User: What is the target, and what is the starting binder?

Target: MPHNDRFRRPAATHAFGQGRQVRAAGVLQEDVGGESPRTACGGVRTMVSIREHGWLASAAATVWEVVGSPSAITEWAPSIASAVMDGSLRTLTLKRGGEIVEEIVTLDDELRRIQYAVRSGLPVTAHLATVDVIPTGESSCLVLYSTDLSPDGLAAPIARSMQNSISALVERFGAYDDSSNRESEK

Starting binder: MEYSDDELISLIVNFIYRVMVDDEEIKGRIERALREKIPEIREEYKDLDDIINALIEEAMEVVDD

Folding the sequences together gives this model.
């Protein structure tokens, strides 16, 4: 029987957490008042999940020096001209105009994982991106780049942007070819 | 999470231009198409996700044209 081992990886939904920001009963309840509330009908839409990957011919620690430095995203996200940190907020200036503000929500040097969420600058209603750098040998690693987002109409252009970022990482750090490694393993 | 029409149009046009299209004329055509359609889209849909999806569909029709 065919078994599909493709498993769903749940987005790390911010279902309920610490004091932060928003609560489950709906989206973020703005405390500033002022604006007429327009409650989204029907609650939360299903998120789309996108995942890209690259096999790199560089050690995980070497790749993590770039991926794990939030302001260094300009070195592997080709559309970004500058990235400036203010605490956990990363403000991106785009080469072709505009600004995106993201919050770094995970930066874990032990896991070699960075996660960030768009707070403004893209027409998303939910967004969480995750980049993992996983060692596969002394001089090789796997980069997993995923994004969970809404609405789903943004999936294609965002996936293309993520594919371009993976390509930039492969160009910078070298493509790893597992068949070469198998041949040397005798 | 709330966006004015100008904000939505700018966000969508700039993102698609950056990722899909490297042509100022097509960027301008997308912007004009979205400005023309957004009143109908906002009248038809009230959920922000549906509005954004409809605007993306309009922009992609210009790109594919």
């Amino acid at each position: 029987m065919p078994h599909n081992d493709r498993f769903r990886r749940p987005a790390a939904t911010h279902a309920f957490g610490q004091g932060r920001q928003v609560r489950a009963a709906g989206v973020l309840q703005e405390d500033v008042g002022g604006e007429s509330p327009r409650t989204a009908c029907g609650g939360v839409r299903t998120m789309v999940s996108i995942r890209e990957h690259g096999w790199l011919a560089s050690a995980a620690a070497t790749v993590w020096e770039v991926v794990g430095s939030p302001s260094a995203i300009t070195e592997w996200a080709p559309s970004i001209a500058s990235a400036v940190m203010d605490g956990s907020l990363r403000t991106l200036t785009l080469k072709r105009g505009g600004e995106i503000v993201e919050e770094i929500v995970t930066l874990d040097d032990e896991l070699r994982r960075i996660q960030y969420a768009v707070r403004s600058g893209l027409p998303v209603t939910a967004h969480l991106a995750t980049v993992d750098v996983i060692p596969t040998g002394e001089s090789s690693c796997l980069v997993l780049y995923s994004t969970d987002l809404s609405p789903d109409g943004l999936a294609a252009p965002i996936a293309r942007s993520m594919q371009n970022s993976i390509s930039a990482l492969v160009e910078r750090f070298g493509a790893y070819d597992d068949s070469s490694n198998r041949e040397s393993e005798k | 999470m709330e966006y004015s029409d100008d904000e939505l149009i700018s966000l969508i046009v700039n993102f698609i231009y950056r990722v899909m299209v490297d042509d100022e004329e097509i960027k301008g055509r997308i912007e004009r198409a979205l400005r023309e359609k957004i009143p109908e889209i906002r009248e038809e849909y009230k959920d922000l996700d549906d509005i954004i999806n409809a605007l993306i569909e309009e922009a992609m029709e210009v790109v594919d044209d």

Advisor: The target is a polyketide cyclase from Subtercola boreus, possibly just one domain of it, and the binder is a helical minibinder of 65 residues. Every structure and outcome discussed here is a computed prediction, with no assay behind it.

User: What does the site look like?

Advisor: The target presents a stretch from Leu94 to Gly98, a loop from Gly121 leading into Thr125, and Pro151 followed by a helix carrying Leu154, Pro157, Ile158, Arg160 and Ser161. The binder meets these with its first and third helices and the loop after the first.

User: What does D49L do to the starting design?

Advisor: It ranks far lower. Binder Asp49, in the third helix, hydrogen-bonds to target Thr125 and rests against Pro151. With leucine, the binder cannot be placed reliably. Leucine's side chain cannot hydrogen-bond, so the lost polar link is a plausible cause.

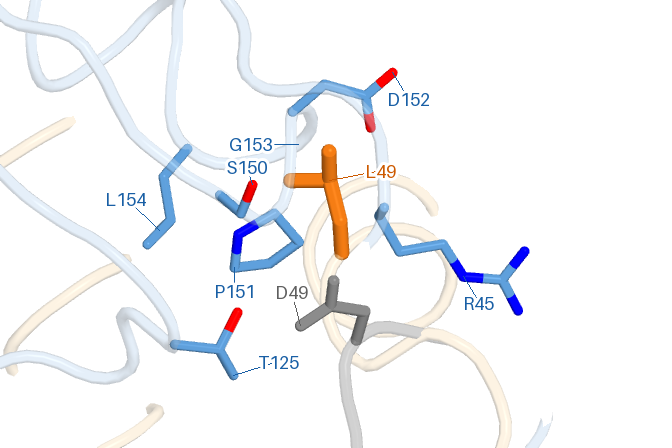
D49L near target Thr125 and Pro151, with the old side chain gray, the new one orange and target residues blue. Each close-up shows one of several predicted models, with close polar atoms joined by dashes; some don't hold up in repeat predictions, and the text doesn't count them.

User: What about R18Q, V19W, D47W and I56N together?

Advisor: This design is expected to be a much weaker binder. Originally, binder Arg18 touches target Leu94, binder Val19 meets target Pro157, and binder Ile56 lies against target Gly153 and Leu154, while binder Asp47 has no stable partner. The mutant's position is too uncertain to show new contacts, and no single mutation can be blamed.

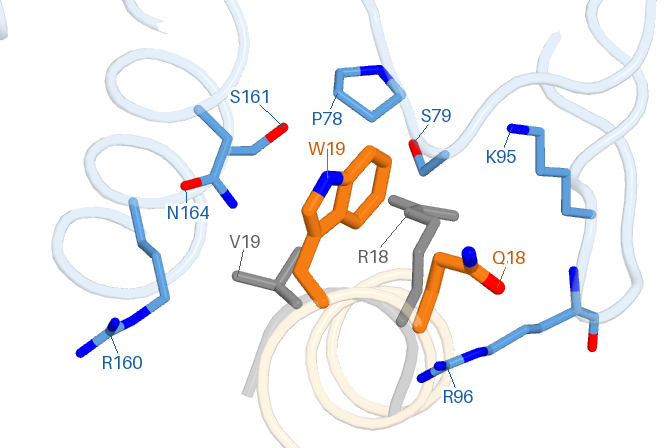
R18Q and V19W near target Ser79, Arg96, Arg160 and Ser161.

User: And D22N?

Advisor: It is predicted to be neutral. Binder Asp22, in the loop after the first helix, forms a salt bridge with target Arg96. Asparagine keeps the contact through a hydrogen bond, so the charge appears dispensable. The starting design remains the current lead.

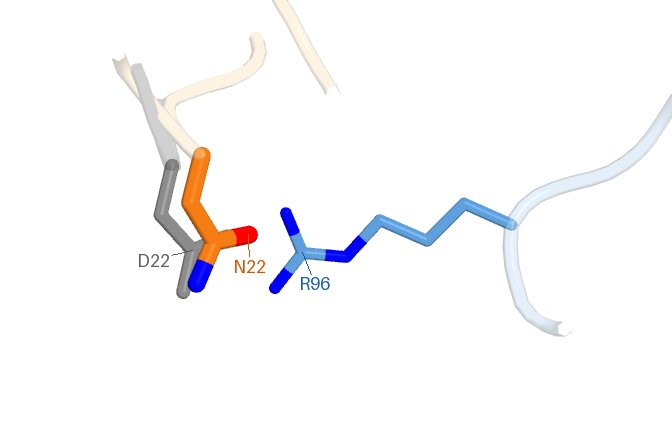
D22N beside target Arg96.

User: How does L48S fare?

Advisor: It ranks worse. Binder Leu48, in the third helix, leans on target Thr125, whereas serine makes no lasting contact. It is probably too short and polar to replace that hydrophobic cover.

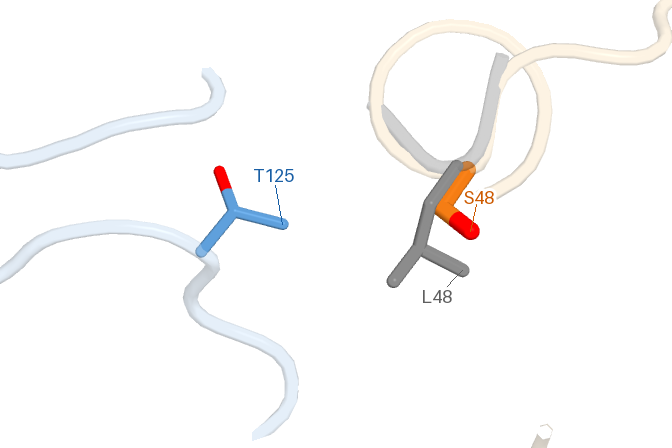
L48S beside target Thr125.

User: What happens with R18N?

Advisor: It ranks far higher and becomes the current lead. Binder Arg18, in the first helix, only lies against target Leu94. Asparagine keeps that contact, touches target Arg96 and hydrogen-bonds to the backbone of Arg96 and Gly97, while its own backbone bonds to target Ser79. Binder Asn14 also gains a bond to the Gly97 backbone, although binder Leu11 and Ile12 lose some contact with the target's Pro123 loop. A short amide seems well suited to pairing with this exposed backbone.

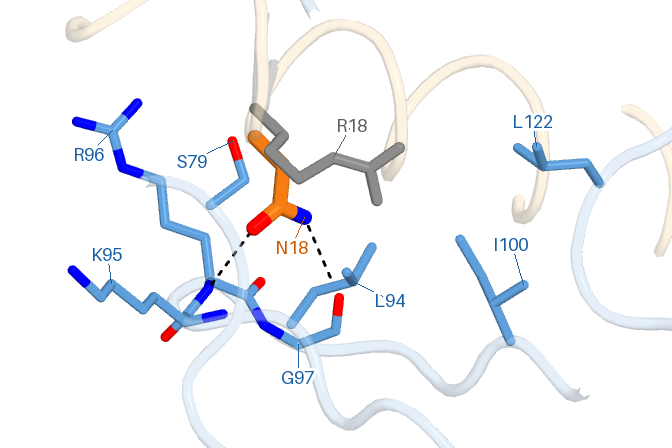
R18N among target Ser79, Leu94, Arg96 and Gly97.

User: With Asn18 in place, what does V19F do?

Advisor: The ranking is about the same. Binder Val19 now touches target Arg160 and Ser161, and phenylalanine exchanges Arg160 for Leu122. The first helix gains contact with target Leu122 and Pro123, but binder Met20 loses target Arg160 and binder Ile52 loses target Leu154. These shifts may cancel, and the current lead keeps valine.

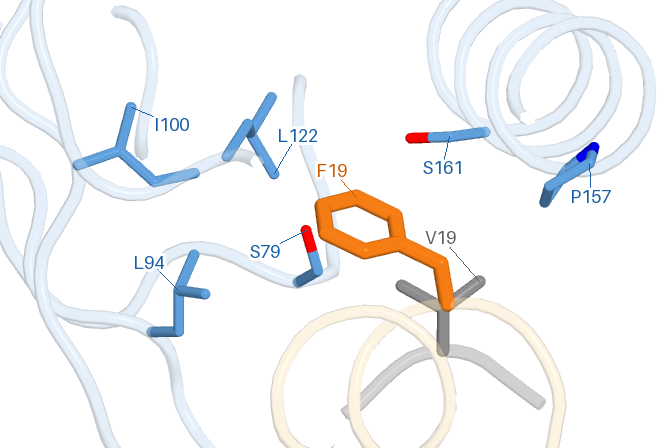
V19F near target Leu94, Leu122 and Ser161.

User: And V21T?

Advisor: This mutation is predicted to be neutral too, and is set aside. Binder Val21, in the loop, bonds to target Arg96 through its backbone. Threonine only grazes Arg96, but the backbone of binder Asn18 picks up a bond to it. The two side chains are similar in size and branching, which may explain the tolerance.

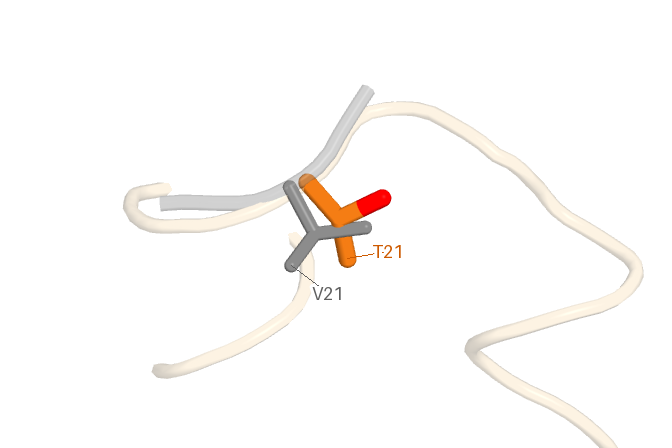
V21T, with no target residue close enough to be drawn.

User: What about N14Q, Y17E, D47Y and N53Y?

Advisor: The combination ranks far worse, and the binder shifts. Binder residue 14 trades its bond to the target's Gly97 backbone for one to Gly121. Binder Glu17 keeps a backbone bond to target Arg96 but lacks the tyrosine's side-chain contact. Binder Tyr47 meets target Cys41, where aspartate skimmed Arg45. Binder Tyr53 still touches target Asp152 and Gly153, but without the hydrogen bonds asparagine makes to them. Several losses could matter, and their effects cannot be separated.

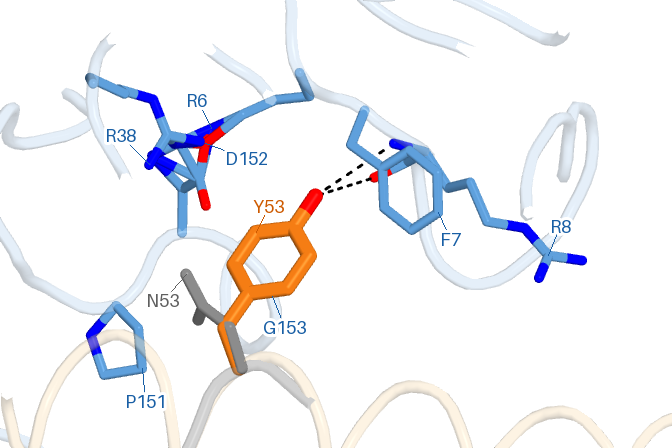
N53Y near target Pro151, Asp152 and Gly153.

User: And N14Q, V19F, V21T and K37N?

Advisor: This design is expected to be a stronger binder and becomes the current lead, with all four mutations carried forward. Binder Asn14 bonds only to the target's Gly97 backbone; the longer Gln14 bonds to that of both Arg96 and Gly97 and lies along Gly98. Binder Phe19 touches target Leu94 and Ser161, Thr21 retains the backbone bond to target Arg96, and residue 37 stays off the interface. The first helix also gains contact with target Leu122 and Pro123, while binder Asn18 gives up its Arg96 contacts. Since V19F and V21T are each neutral alone, Gln14 is a plausible contributor, but no design isolates it.

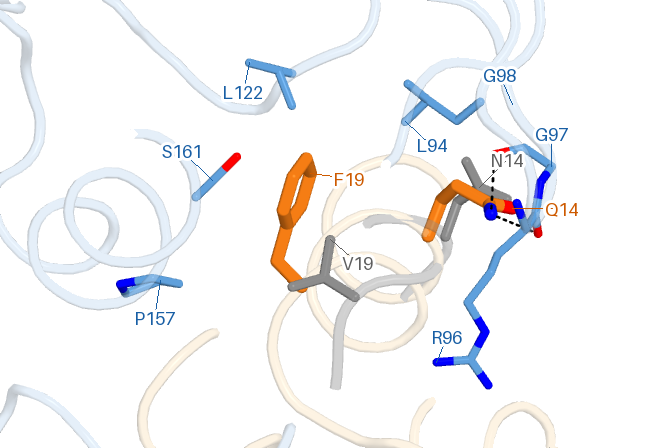
V19F and N14Q near target Leu94, Arg96, Gly97 and Ser161.

User: What does N18Y do to this lead?

Advisor: It is predicted to be strongly deleterious. Binder Asn18 touches target Leu94 and bonds to the Gly97 backbone, whereas tyrosine holds no consistent contact. The binder moves, and its Gln14 loses its bonds to target Arg96 and Gly97. The ring is probably too bulky for this snug polar spot.

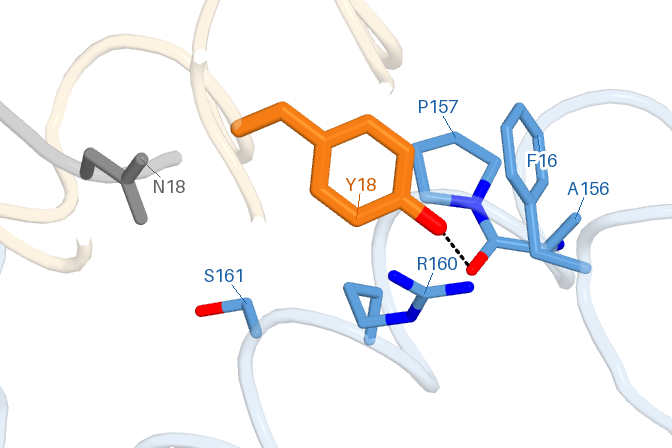
N18Y with target Pro157, Arg160 and Ser161.

User: How about I12Y, N18Q, F19Y and E24Q?

Advisor: Together they rank far lower, with a shifted pose. Binder Tyr12 keeps isoleucine's contact with target Pro123 and adds Leu154. However, binder Gln18 loses the bond to target Gly97, Tyr19 loses target Leu94, and Gln24 loses a faint contact with target Arg96. Binder Leu11 also leaves target Leu122 and Pro123. The result fits a preference for a short side chain at position 18, without proving it.

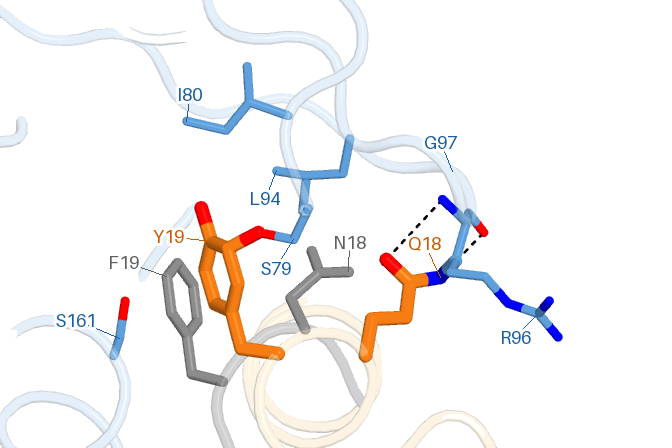
F19Y and N18Q near target Leu94, Arg96, Gly97 and Ser161.

User: And M20W?

Advisor: It ranks lower. Binder Met20, at the end of the first helix, rests on target Pro157. Tryptophan touches Pro157 and also Arg160, so the contacts alone do not explain the drop. The binder shifts, perhaps to accommodate the rigid ring.

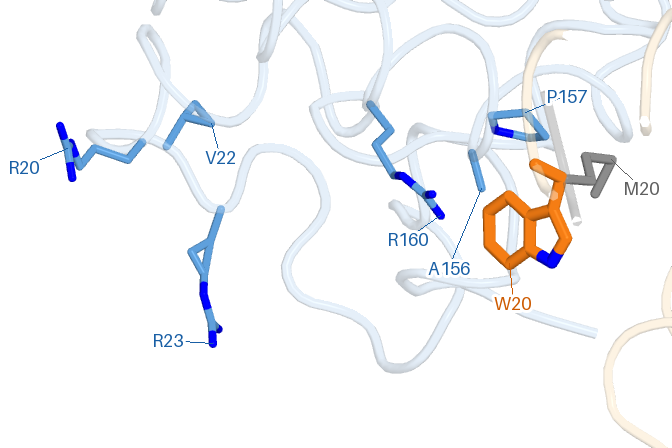
M20W near target Pro157 and Arg160.

User: What comes of F19L, D23N, I56Q and E57K?

Advisor: A much weaker binder is expected, in a different pose. Binder residue 19 moves from target Leu94 toward Pro157 and Arg160, keeping Ser161. Binder Gln56 loses isoleucine's contact with target Leu154 and merely brushes Arg160. Binder residue 23 loses a marginal contact with target Arg96, and residue 57 has no partner either way. Losing hydrophobic contact at position 56 may contribute, but it is not tested alone.

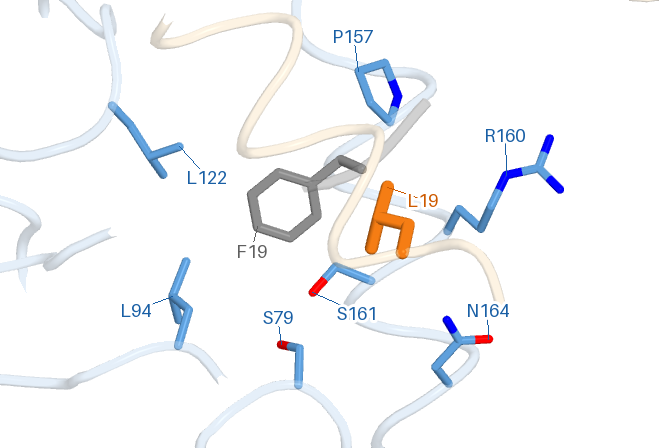
F19L near target Leu94, Pro157, Arg160 and Ser161.

User: What about M20E, D22P, E43R and K46G?

Advisor: The set is predicted to be neutral, so the current lead stands. Binder Glu20 keeps methionine's contact with target Pro157 and adds a salt bridge to Arg160. Binder Pro22 rests against target Arg96 but, lacking a backbone NH, changes the local bonding options; the backbone bonds from binder residues 21 and 22 to Arg96 disappear, while Asn18 gains one. Binder residues 43 and 46 stay clear of the target. Gains and losses may offset each other.

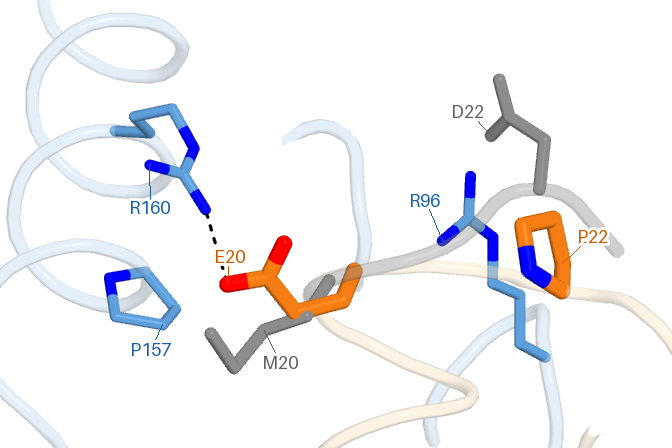
M20E and D22P near target Arg96, Pro157 and Arg160.

User: And I52Q?

Advisor: It ranks far worse. Binder Ile52, in the third helix, spans target Pro123 and Pro151, while glutamine touches only Pro151. Extra hydrogen bonds from binder Asn18 do not compensate. A polar amide is probably a poor match for these nonpolar proline rings.

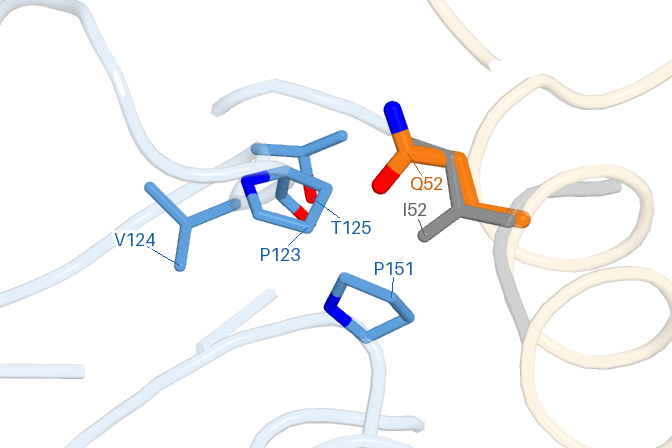
I52Q near target Pro123 and Pro151.

User: Which design is best overall?

Advisor: The one carrying N14Q, R18N, V19F, V21T and K37N. It ranks far higher than the start, and its interface is predicted with confidence.

Final binder: MEYSDDELISLIVQFIYNFMTDDEEIKGRIERALRENIPEIREEYKDLDDIINALIEEAMEVVDD

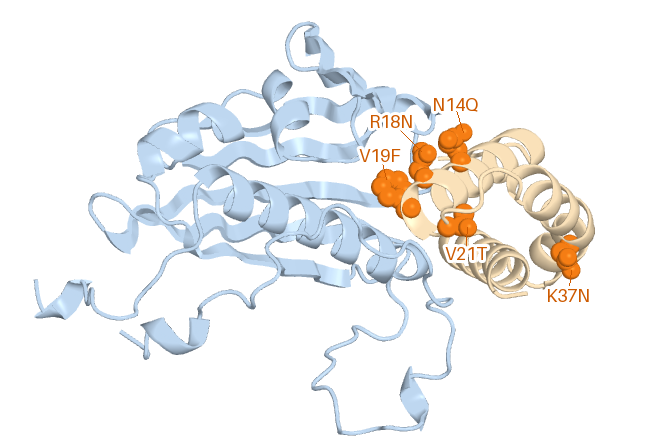
The final complex, with the target pale blue, the binder pale orange and side chains that differ from the start as orange spheres.

User: So what does this target want from a binder?

Advisor: The predictions favor amides facing the target's backbone at Arg96 and Gly97: a short asparagine at binder position 18 and, less certainly, glutamine at 14. They also favor hydrophobic side chains in the third helix, with binder Ile52 across target Pro123 and Pro151 and binder Leu48 on target Thr125, beside the hydrogen bond from binder Asp49.

In the modelled interface, binder Leu11, Ile12, Phe15 and Ile56 cover the nonpolar surface around target Leu122, Pro123 and Leu154, binder Tyr17 lies against target Arg96, and binder Asn53 bonds to target Asp152 and Gly153, though none is tested alone. Binder position 19 accepts valine or phenylalanine, 21 valine or threonine, and 22 needs no charge.

The predictions argue against long or bulky side chains at binder position 18, tryptophan at 20, serine at 48, leucine at 49 and glutamine at 52.